The starting design is an antibody Fv modelled against a TPR_REGION domain-containing protein from Digenea, possibly just one domain of that protein.

Target sequence: RAAFYQNRAAAKENQRQYESAIEDCSLALSLTPHYLKALNRRAHLYEKLKKWDECLLDMTACCIFEKFKNADNIVFMDQVLKTIGQLKAQEERSKLLHELPSASFIRNYLR

Starting design: VH: EVQLVESGGGLVQPGGSLRLSCAASGFTLNDYTIHWVRQSPGKGLEWVARIIPKYGDTRYADSVKGRFTISADTSKNTAYLQMNSLRAEDTAIYYCSRGYNTTTGSMAYWGQGTLVTVSS VL: DIQMTQSPILLSASVGDRVTITCRASQDISDYLAWYQQRTNGSPRLLIYSTDDLASGVPSRFSGSRSGTDFTLTISSLQPEDIADYYCQQRYGSSATFGAGTKVEIK

This is the structural model for those sequences.
Amino acid sequence: RAAFYQNRAAAKENQRQYESAIEDCSLALSLTPHYLKALNRRAHLYEKLKKWDECLLDMTACCIFEKFKNADNIVFMDQVLKTIGQLKAQEERSKLLHELPSASFIRNYLR
Amino acid sequence: EVQLVESGGGLVQPGGSLRLSCAASGFTLNDYTIHWVRQSPGKGLEWVARIIPKYGDTRYADSVKGRFTISADTSKNTAYLQMNSLRAEDTAIYYCSRGYNTTTGSMAYWGQGTLVTVSS
Amino acid sequence: DIQMTQSPILLSASVGDRVTITCRASQDISDYLAWYQQRTNGSPRLLIYSTDDLASGVPSRFSGSRSGTDFTLTISSLQPEDIADYYCQQRYGSSATFGAGTKVEIK
């Protein structure tokens, strides 16, 4: 039952229908929440769509269910986390630069 | 189309060195796991090494650790296998292959292979 | 290291036969098992990944299954073009281990 949706997601992924494949993975997981194959597929579909937060959650779940015994999934989880951190650091740096006082403001303040 | 082309094989004496190249086309090397797999004459497949170029992460089979180095040059879209301290048992056809994505490694695409012969 | 024990080493069958090839993993590897076909003078070709997912362009007569640490490749109706060597491969640990291979021939 859950395997039907996981198998249909695989076919859709091969056809590059990534959003539709995610929907089928989600249906499989609604029937079988610990379905590692569907979790793994959905994480990599989220990676292709650059949905890093969703990708991290699914891969973390895989690692937890595997009791952190799958080295490649740990590497992937760590790299997704690094990507998220780099994007957040970029965003915060940009915000701080926009919030700096202007040269004219400083000149007036020192008068 | 996805293609992988190995080169650099040849005849070399025991203790010698050789560098294999895997030129990739039809995809960006940095987005995928790249493997080297070898096959001795009349024998089965043996995994040798893999690299995740985006992250610089490498793994090696025990039989080649300390002697072989896998690397990637993303500007040339090419992966390499540096083989040092070669032994007769390293004689094989060497294939490069590409995984599905940056970290997982079912080997969806394979090159045609390059022959390495280690003999005195 | 995870060992993959593949059997049989040689399989002779007639066209149309259902054939099965088995790989046993030395430990739990979840569903991280792939099957490859290699024809004479050819490069390996991915048939099945993740235990039972059919690779693109592979005929539906190929299928995979799992019972615990025992994995099976099935060809439901053997065809002449299926004469090849077949390999299983685990991709669970830090290494990727292949089975020793099965030669399939038409008798």
């Amino acid at each position: 039952r859950a395997a039907f949706y996981q198998n249909r997601a695989a076919a859709k992924e091969n056809q590059r229908q990534y959003e539709s494949a995610i929907e089928d993975c989600s249906l499989a997981l609604s029937l079988t929440p610990h379905y590692l194959k569907a979790l793994n597929r959905r994480a990599h579909l989220y990676e292709k769509l650059k949905k890093w937060d969703e990708c991290l959650l699914d891969m973390t779940a895989c690692c937890i269910f595997e009791k952190f015994k799958n080295a490649d999934n740990i590497v992937f989880m760590d790299q997704v986390l690094k990507t998220i951190g780099q994007l957040k650091a970029q965003e915060e740096r940009s915000k701080l630069l926009h919030e700096l006082p202007s040269a004219s403001f400083i000149r007036n303040y020192l008068r | 189309e996805v293609q992988l082309v190995e080169s650099g094989g040849g005849l070399v004496q025991p203790g010698g060195s050789l560098r294999l190249s895997c030129a990739a086309s039809g995809f960006t090397l940095n987005d995928y796991t790249i493997h080297w797999v070898r096959q001795s004459p009349g024998k089965g497949l043996e995994w040798v090494a893999r690299i995740i170029p985006k992250y610089g992460d490498t793994r090696y089979a025990d039989s080649v650790k300390g002697r072989f180095t896998i690397s990637a040059d993303t500007s040339k879209n090419t992966a390499y296998l540096q083989m040092n301290s070669l032994r007769a048992e390293d004689t094989a056809i060497y294939y490069c292959s590409r995984g599905y994505n940056t970290t997982t490694g079912s080997m969806a695409y394979w090159g045609q292979g390059t022959l390495v012969t280690v003999s005195s | 290291d995870i060992q993959m024990t593949q059997s049989p080493i040689l399989l002779s069958a007639s066209v149309g036969d259902r054939v099965t090839i088995t790989c046993r993993a030395s430990q739990d590897i979840s569903d991280y098992l792939a099957w490859y076909q290699q024809r004479t003078n050819g490069s390996p070709r991915l048939l099945i990944y993740s235990t039972d997912d059919l690779a693109s362009g592979v005929p539906s007569r190929f299928s995979g299954s799992r019972s615990g640490t025992d994995f099976t490749l099935t060809i439901s109706s053997l065809q002449p073009e299926d004469i090849a060597d077949y390999y299983c491969q685990q991709r669970y640990g830090s290494s990727a281990t292949f089975g020793a291979g099965t030669k399939v021939e038409i008798k």

The prefixes H: and L: mark the heavy and light chains, each numbered sequentially, and unprefixed residues belong to the target. Every structure and outcome here comes from computer prediction, with nothing measured at the bench.

The Fv sits on a largely helical surface. In CDR-L2, L:Asp52 and L:Asp53 form salt bridges with Lys37, and L:Asp53 also reaches Arg41. H:Arg50 and L:Arg91 pair with Asp72, L:Tyr32 hydrogen-bonds to Glu66, and CDR-H3 meets His44, Glu47 and Phe76. Each variant is compared with the reference, the best design so far, initially this one.

## Variant 1: H:57 and H:103

Changing H:Asp57 to Tyr and H:Thr103 to His is predicted to be harmless. Position 57 in CDR-H2 loses only a marginal contact with Val75. In CDR-H3, the histidine packs against His44 where threonine lay against Phe76, plausibly an even trade. The reference stays.

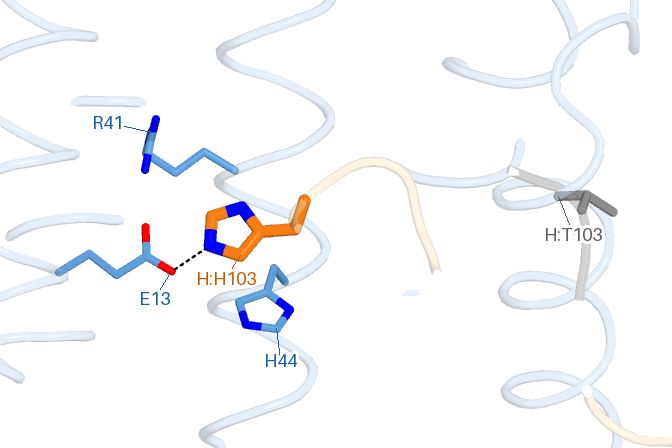
H:Thr103 to His beside Glu13, Arg41 and His44, with the old side chain gray (overlaid on the new pose), the new one orange and the target blue. Each close-up shows one of several predicted models, with close polar atoms joined by dashes; the text counts only contacts that most of the models share.

## Variant 2: H:50 and L:32

With H:Arg50 to Asn and L:Tyr32 to His, predicted affinity is lower. The arginine paired with Asp72, and the tyrosine both packed on and hydrogen-bonded to Glu66. Shorter side chains may not reach these acids, but the variant cannot be placed reliably enough to tell.

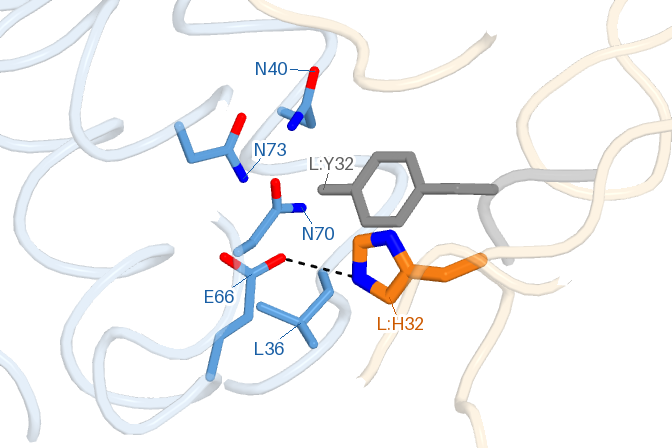
L:Tyr32 to His, with Leu36, Asn40, Glu66, Asn70 and Asn73.

## Variant 3: H:52 and L:50

H:Ile52 to Val with L:Ser50 to Glu leaves predicted affinity about level. The glutamate keeps the backbone hydrogen bond to Lys37 and adds a salt bridge to Arg41, while the valine loses a faint contact with Val75. The pose shifts, bringing H:Arg59 to Ala71 and Asp72 but costing CDR-H3 its packing on His44 and Phe76. Gains and losses seem to cancel, and neither substitution is kept.

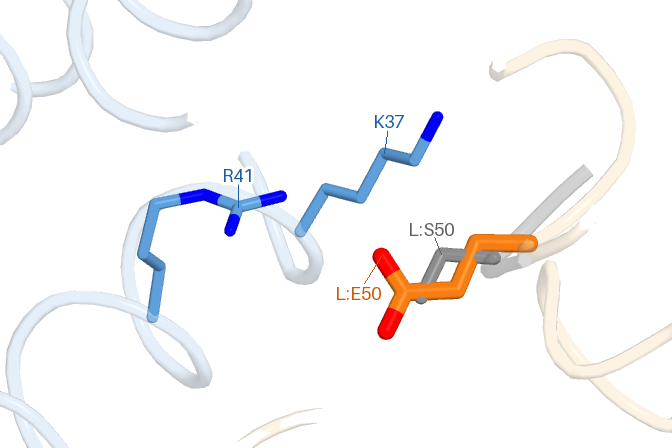
L:Ser50 to Glu, with Lys37 and Arg41.

## Variant 4: H:102 and L:91

The variant carrying H:Thr102 to Asp and L:Arg91 to His is a poorer predicted binder. Its pose is uncertain, so the explanation rests on chemistry. Aspartate could repel Glu47, the threonine's hydrogen-bond partner, and a mostly neutral histidine is ill suited to replace the salt bridge to Asp72.

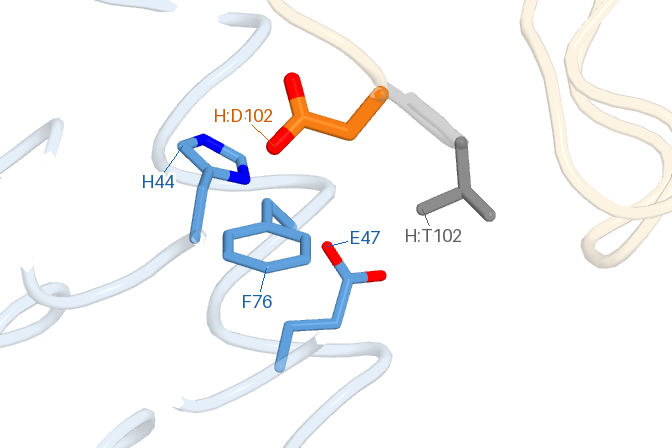
H:Thr102 to Asp, overlaid on the earlier pose, with His44, Glu47 and Phe76.

## Variant 5: H:55 and L:54

H:Tyr55 to Thr and L:Leu54 to Lys are together predicted to be harmless. Threonine only grazes Gln79, where the ring had packed, but neighbouring H:Lys54 now packs there and may compensate. The new light-chain lysine just brushes Asn14. The reference is unchanged.

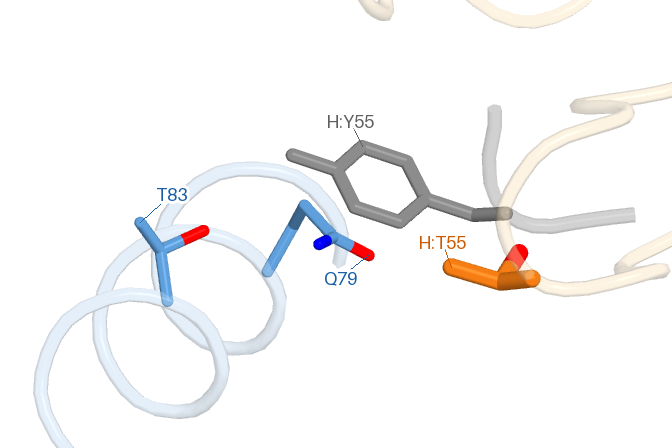
H:Tyr55 to Thr, with Gln79 and Thr83.

## Variant 6: H:103 and L:32

Combining H:Thr103 to Asn with L:Tyr32 to Met puts the design far behind in the prediction. No dependable pose emerges. The threonine packed on Phe76, and methionine lacks the hydroxyl that tyrosine can offer Glu66. Replacing L:Tyr32 again accompanies a loss, which suggests that it matters, though it never changes alone.

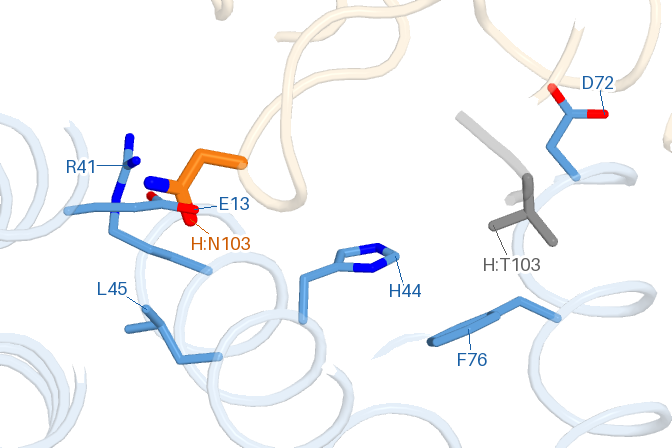
H:Thr103 to Asn, overlaid on the earlier pose, with Arg41, His44, Asp72 and Phe76.

## Variant 7: H:55, L:30 and L:49

H:Tyr55 to Asn, L:Ser30 to Thr and L:Tyr49 to Ile are jointly predicted to be harmful. H:Tyr55 packed on Gln79, while L:Ser30 skimmed Leu36 and the framework residue L:Tyr49 skimmed Ala10 and Arg41. Variant 5 tolerated losing the H:55 ring, and without a trustworthy pose the cause remains open.

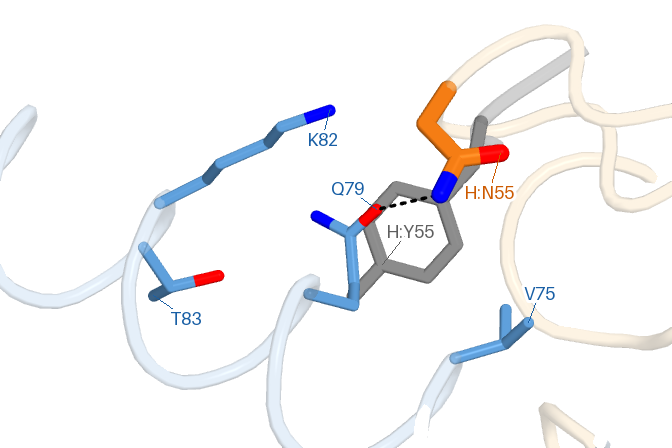
H:Tyr55 to Asn, with Val75, Gln79, Lys82 and Thr83.

## Variant 8: H:33 and H:102

With H:Thr33 to Val and H:Thr102 to Pro, the design comes out ahead in the prediction and becomes the reference. In CDR-H1, valine packs on Val75, a nonpolar match where threonine had no stable contact. Proline gives up the Glu47 hydrogen bond, rests against Asp72 and may stiffen CDR-H3. Elsewhere H:Tyr55 gains a hydrogen bond to Asp78, and L:Asp31 packs on Lys37. Either substitution could be responsible.

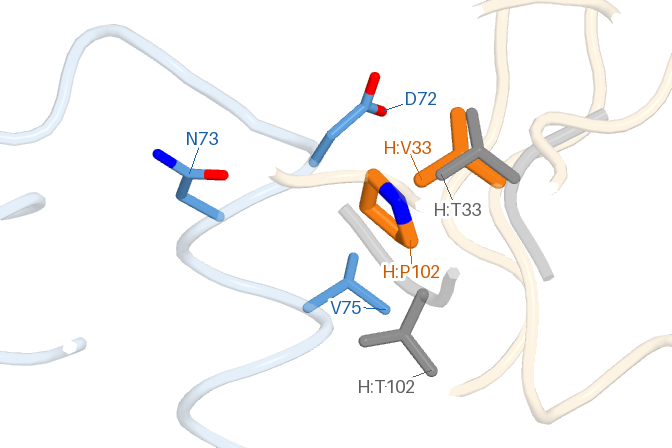
H:Thr102 to Pro and H:Thr33 to Val, with the old binder overlaid on the new pose, beside Asp72, Asn73 and Val75.

## Variant 9: H:33 and L:31

Predicted affinity hardly moves with H:Val33 to Arg and L:Asp31 to Tyr. Arginine loses the Val75 packing and only brushes Asp72, while tyrosine covers Leu36 as well as Lys37. The pose is different, so this may be an alternative fit of similar quality. The reference stands.

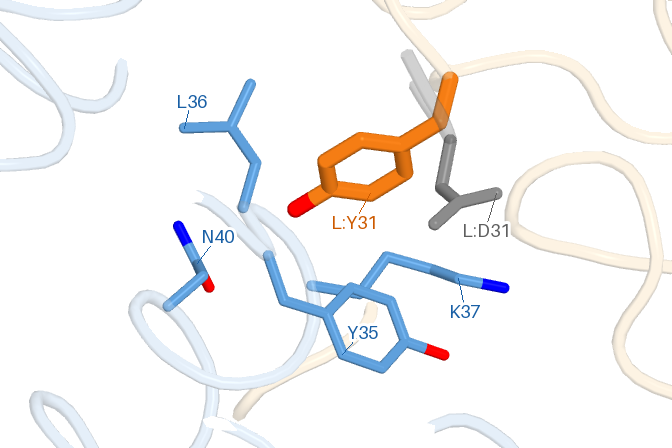
L:Asp31 to Tyr, with Tyr35, Leu36, Lys37 and Asn40.

## Variant 10: H:101 and L:52

H:Asn101 to Tyr with L:Asp52 to Met gives a much poorer predicted binder. Asparagine hydrogen-bonded to His44, and aspartate paired with Lys37. Methionine cannot form that salt bridge and tyrosine may crowd the His44 site, but the model finds no convincing pose to check either idea.

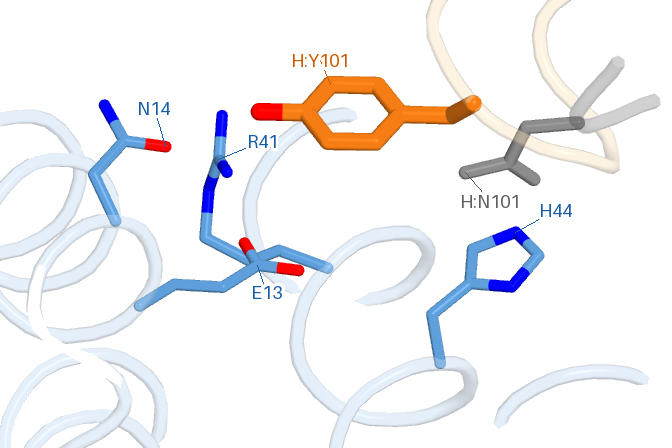
H:Asn101 to Tyr, with Glu13, Asn14, Arg41 and His44.

## Variant 11: H:35 and H:50

The pair H:His35 to Val and H:Arg50 to Asn is predicted to be harmless, and is not kept. In this reference the histidine only skirts Asp72, and the arginine, no longer in its salt bridge, only skirts Ala71, so little appears to be at stake. Neither replacement holds a contact. H:Pro102 also leaves Asp72 and H:Thr103 loses a hydrogen bond to His44, without evident cost.

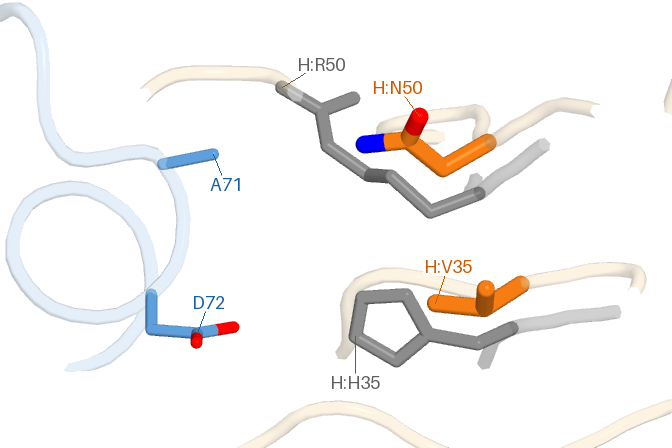
H:Arg50 to Asn and H:His35 to Val, with Ala71 and Asp72.

## Variant 12: H:103 and L:53

Predicted affinity is higher with H:Thr103 to Ser and L:Asp53 to Glu, and both are carried forward. Serine hydrogen-bonds to Glu47 instead of His44 and keeps Phe76, dropping the packing on His44 and Met59. Glutamate preserves the salt bridges to Lys37 and Arg41, perhaps at a more comfortable reach. Since H:Pro102 also leaves Asp72 and L:Ser94 loses a backbone bond to Lys69, the contacts do not readily explain the gain.

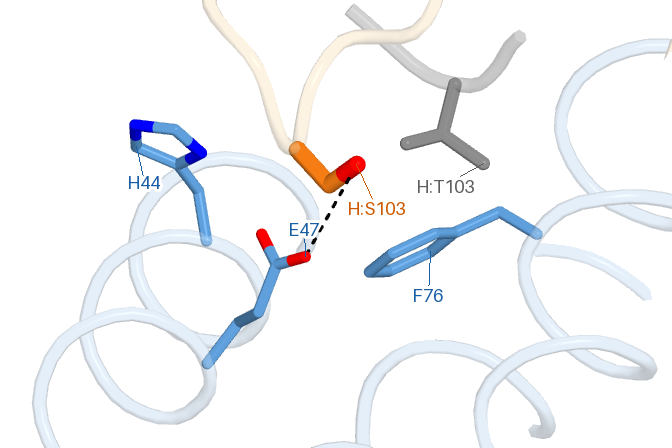
H:Thr103 to Ser, with the old binder overlaid on the new pose, beside His44, Glu47 and Phe76.

## Variant 13: H:99 and L:93

H:Gly99 to Ile together with L:Gly93 to Ser is predicted to be very harmful. Isoleucine presses on Asp72, which glycine merely approached, and serine loses a slight contact with Lys69. L:Tyr32 loses a hydrogen bond to Asn73, and H:Lys54 nears the like-charged Lys82, although H:Pro102 gains packing on Phe76. Glycine permits backbone shapes that other residues resist, so either CDR3 loop may be strained.

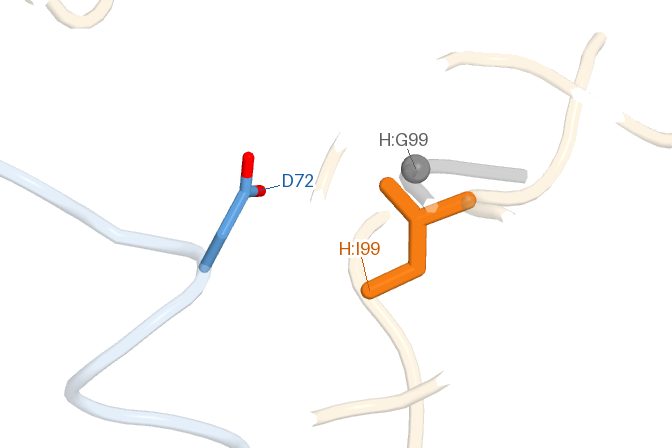
H:Gly99 to Ile, with Asp72.

## Variant 14: H:54, H:101 and L:91

Substituting H:Lys54 to Ser, H:Asn101 to Ser and L:Arg91 to Lys makes predicted affinity much lower. Lysine keeps the salt bridge to Asp72, and position 54 merely trades a faint contact with Asp78 for one with Gln79. H:Ser101, however, lacks the hydrogen bond that asparagine makes to Gln79 in this reference. H:Asp31 also parts from Lys82 and H:Val33 from Val75, suggesting a looser heavy-chain grip.

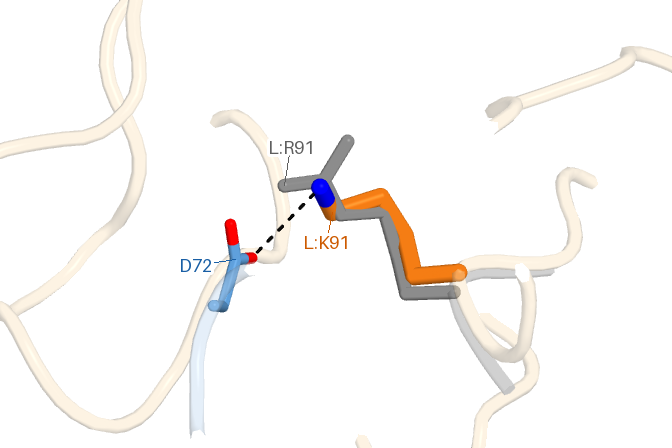
L:Arg91 to Lys, with Asp72.

## Variant 15: H:32, H:100 and H:103

H:Tyr32 to Met, H:Tyr100 to Trp and H:Ser103 to Tyr yield a better predicted binder, which becomes the reference. Positions 32 and 100 remain marginal, the first near Val75 and Gln79, the second near Asp72. The new tyrosine leaves Glu47 and Phe76 to lay its ring against Asn40 and His44. H:Val33 adds packing on Asp72, while H:Asp31 loses its salt bridge to Lys82. Better packing may contribute, but no substitution is isolated.

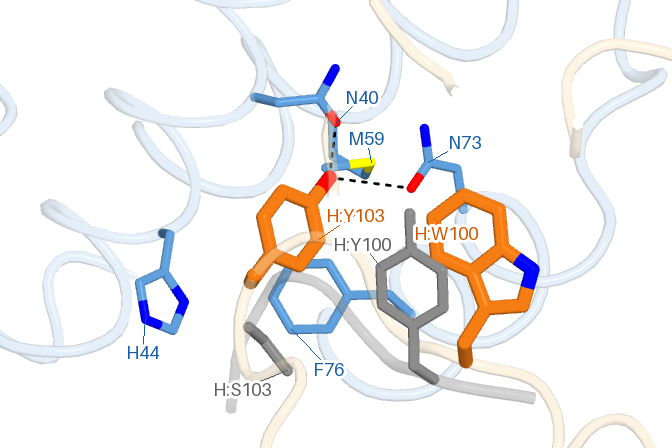
H:Ser103 to Tyr and H:Tyr100 to Trp, with the old binder overlaid on the new pose, beside Asn40, His44, Asn73 and Phe76.

## Variant 16: H:100 and H:103

H:Trp100 to Ala with H:Tyr103 to Ser comes out about even in the prediction. Alanine loses only a glancing contact with Asp72, from which H:Val33 also withdraws. Serine leaves Asn40 but packs on and hydrogen-bonds to His44. Neither large ring appears essential, though the reference keeps both.

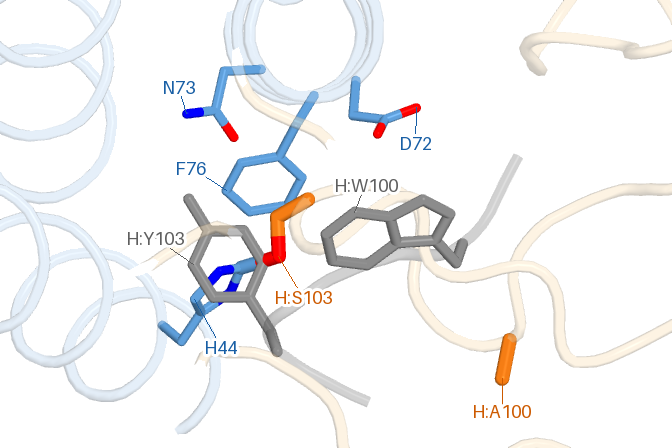
H:Tyr103 to Ser and H:Trp100 to Ala, with the old binder overlaid on the new pose, beside His44, Asp72, Asn73 and Phe76.

## Variant 17: H:99, H:103 and L:95

The design with H:Gly99 to Ile, H:Tyr103 to Ser and L:Ser95 to Val falls far behind in the prediction. Neither isoleucine nor valine holds a target contact, and serine packs on Phe76 instead of Asn40 and His44. L:Ser50 loses a hydrogen bond to Lys37, while H:Asp31 regains Lys82 and H:Lys54 packs on Asp78. Serine at H:103 was just tolerated, so suspicion falls on the glycine substitution shared with variant 13.

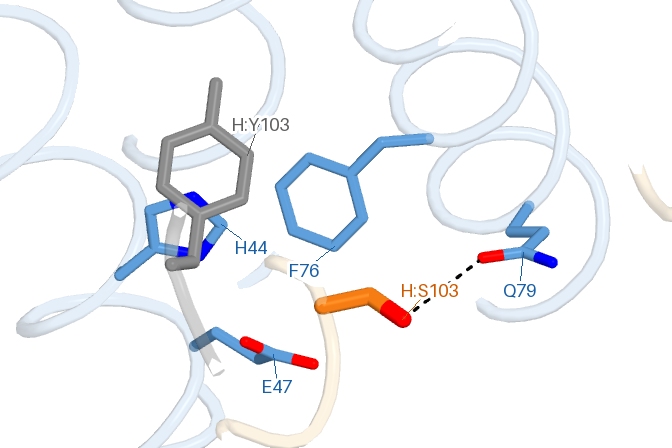
H:Tyr103 to Ser, with the old binder overlaid on the new pose, beside His44, Glu47, Phe76 and Gln79.

## Variant 18: H:99, H:103 and L:93

For H:Gly99 to Ile, H:Tyr103 to Ser and L:Gly93 to Ser, predicted affinity is much lower. Positions H:99 and L:93 still only graze Asp72 and Lys69, and H:Ser103 replaces the ring's packing with a backbone hydrogen bond to His44. L:Ser94 gains a bond to Lys69, but H:Val33 leaves Asp72 and L:Ser50 again loses a bond to Lys37. Every H:Ile99 variant fares badly whether or not it packs on Asp72, which points to loop shape more than a direct clash.

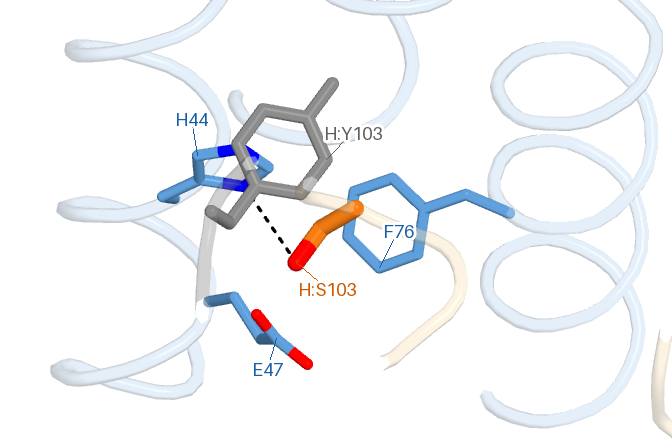
H:Tyr103 to Ser, with the old binder overlaid on the new pose, beside His44, Glu47 and Phe76.

## The resulting design

Variant 15 is the best overall, a far better predicted binder than the start, with an interface modelled at moderate confidence. It carries H:Met32, H:Val33, H:Trp100, H:Pro102, H:Tyr103 and L:Glu53.

Final design: VH: EVQLVESGGGLVQPGGSLRLSCAASGFTLNDMVIHWVRQSPGKGLEWVARIIPKYGDTRYADSVKGRFTISADTSKNTAYLQMNSLRAEDTAIYYCSRGWNPYTGSMAYWGQGTLVTVSS VL: DIQMTQSPILLSASVGDRVTITCRASQDISDYLAWYQQRTNGSPRLLIYSTDELASGVPSRFSGSRSGTDFTLTISSLQPEDIADYYCQQRYGSSATFGAGTKVEIK

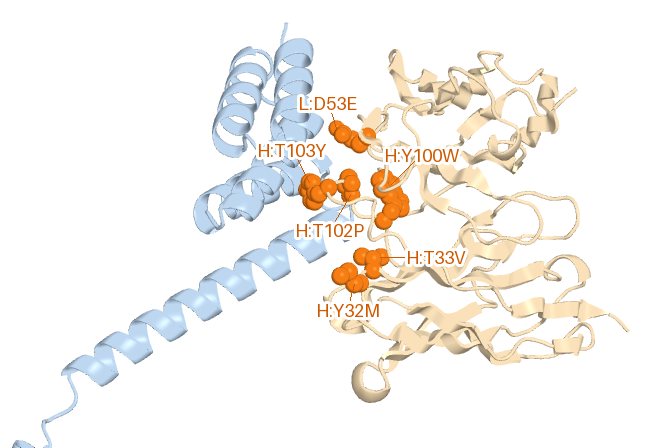
The whole final complex, with the target pale blue, the binder pale orange and side chains that differ from the start as orange spheres.

The predictions favor acidic side chains at L:52 and L:53 facing Lys37 and Arg41, supported by L:Ser50 and L:Asp31 at Lys37. They also favor tyrosine at L:32, whose ring packs on Glu66 and which hydrogen-bonds to Glu66 and Asn40.

On the heavy chain, they favor compact nonpolar packing by H:Val33 over Ala71, Asp72 and Val75, introduced alongside H:Pro102, with H:Arg50 and H:Ile52 also resting on Ala71. H:Tyr55 and the H:Asp31 backbone supply hydrogen bonds to Asp78 and Gln79, though the ring proves replaceable in the starting design. At H:103, either tyrosine or serine can engage His44.

The predictions most consistently disfavor isoleucine in place of H:Gly99, despite how little that glycine touches. Replacing L:Tyr32, H:Asn101 or L:Arg91, or removing the charge at L:52, also accompanies predicted losses. Each of these changes comes with others, so they are grounds for caution rather than established causes.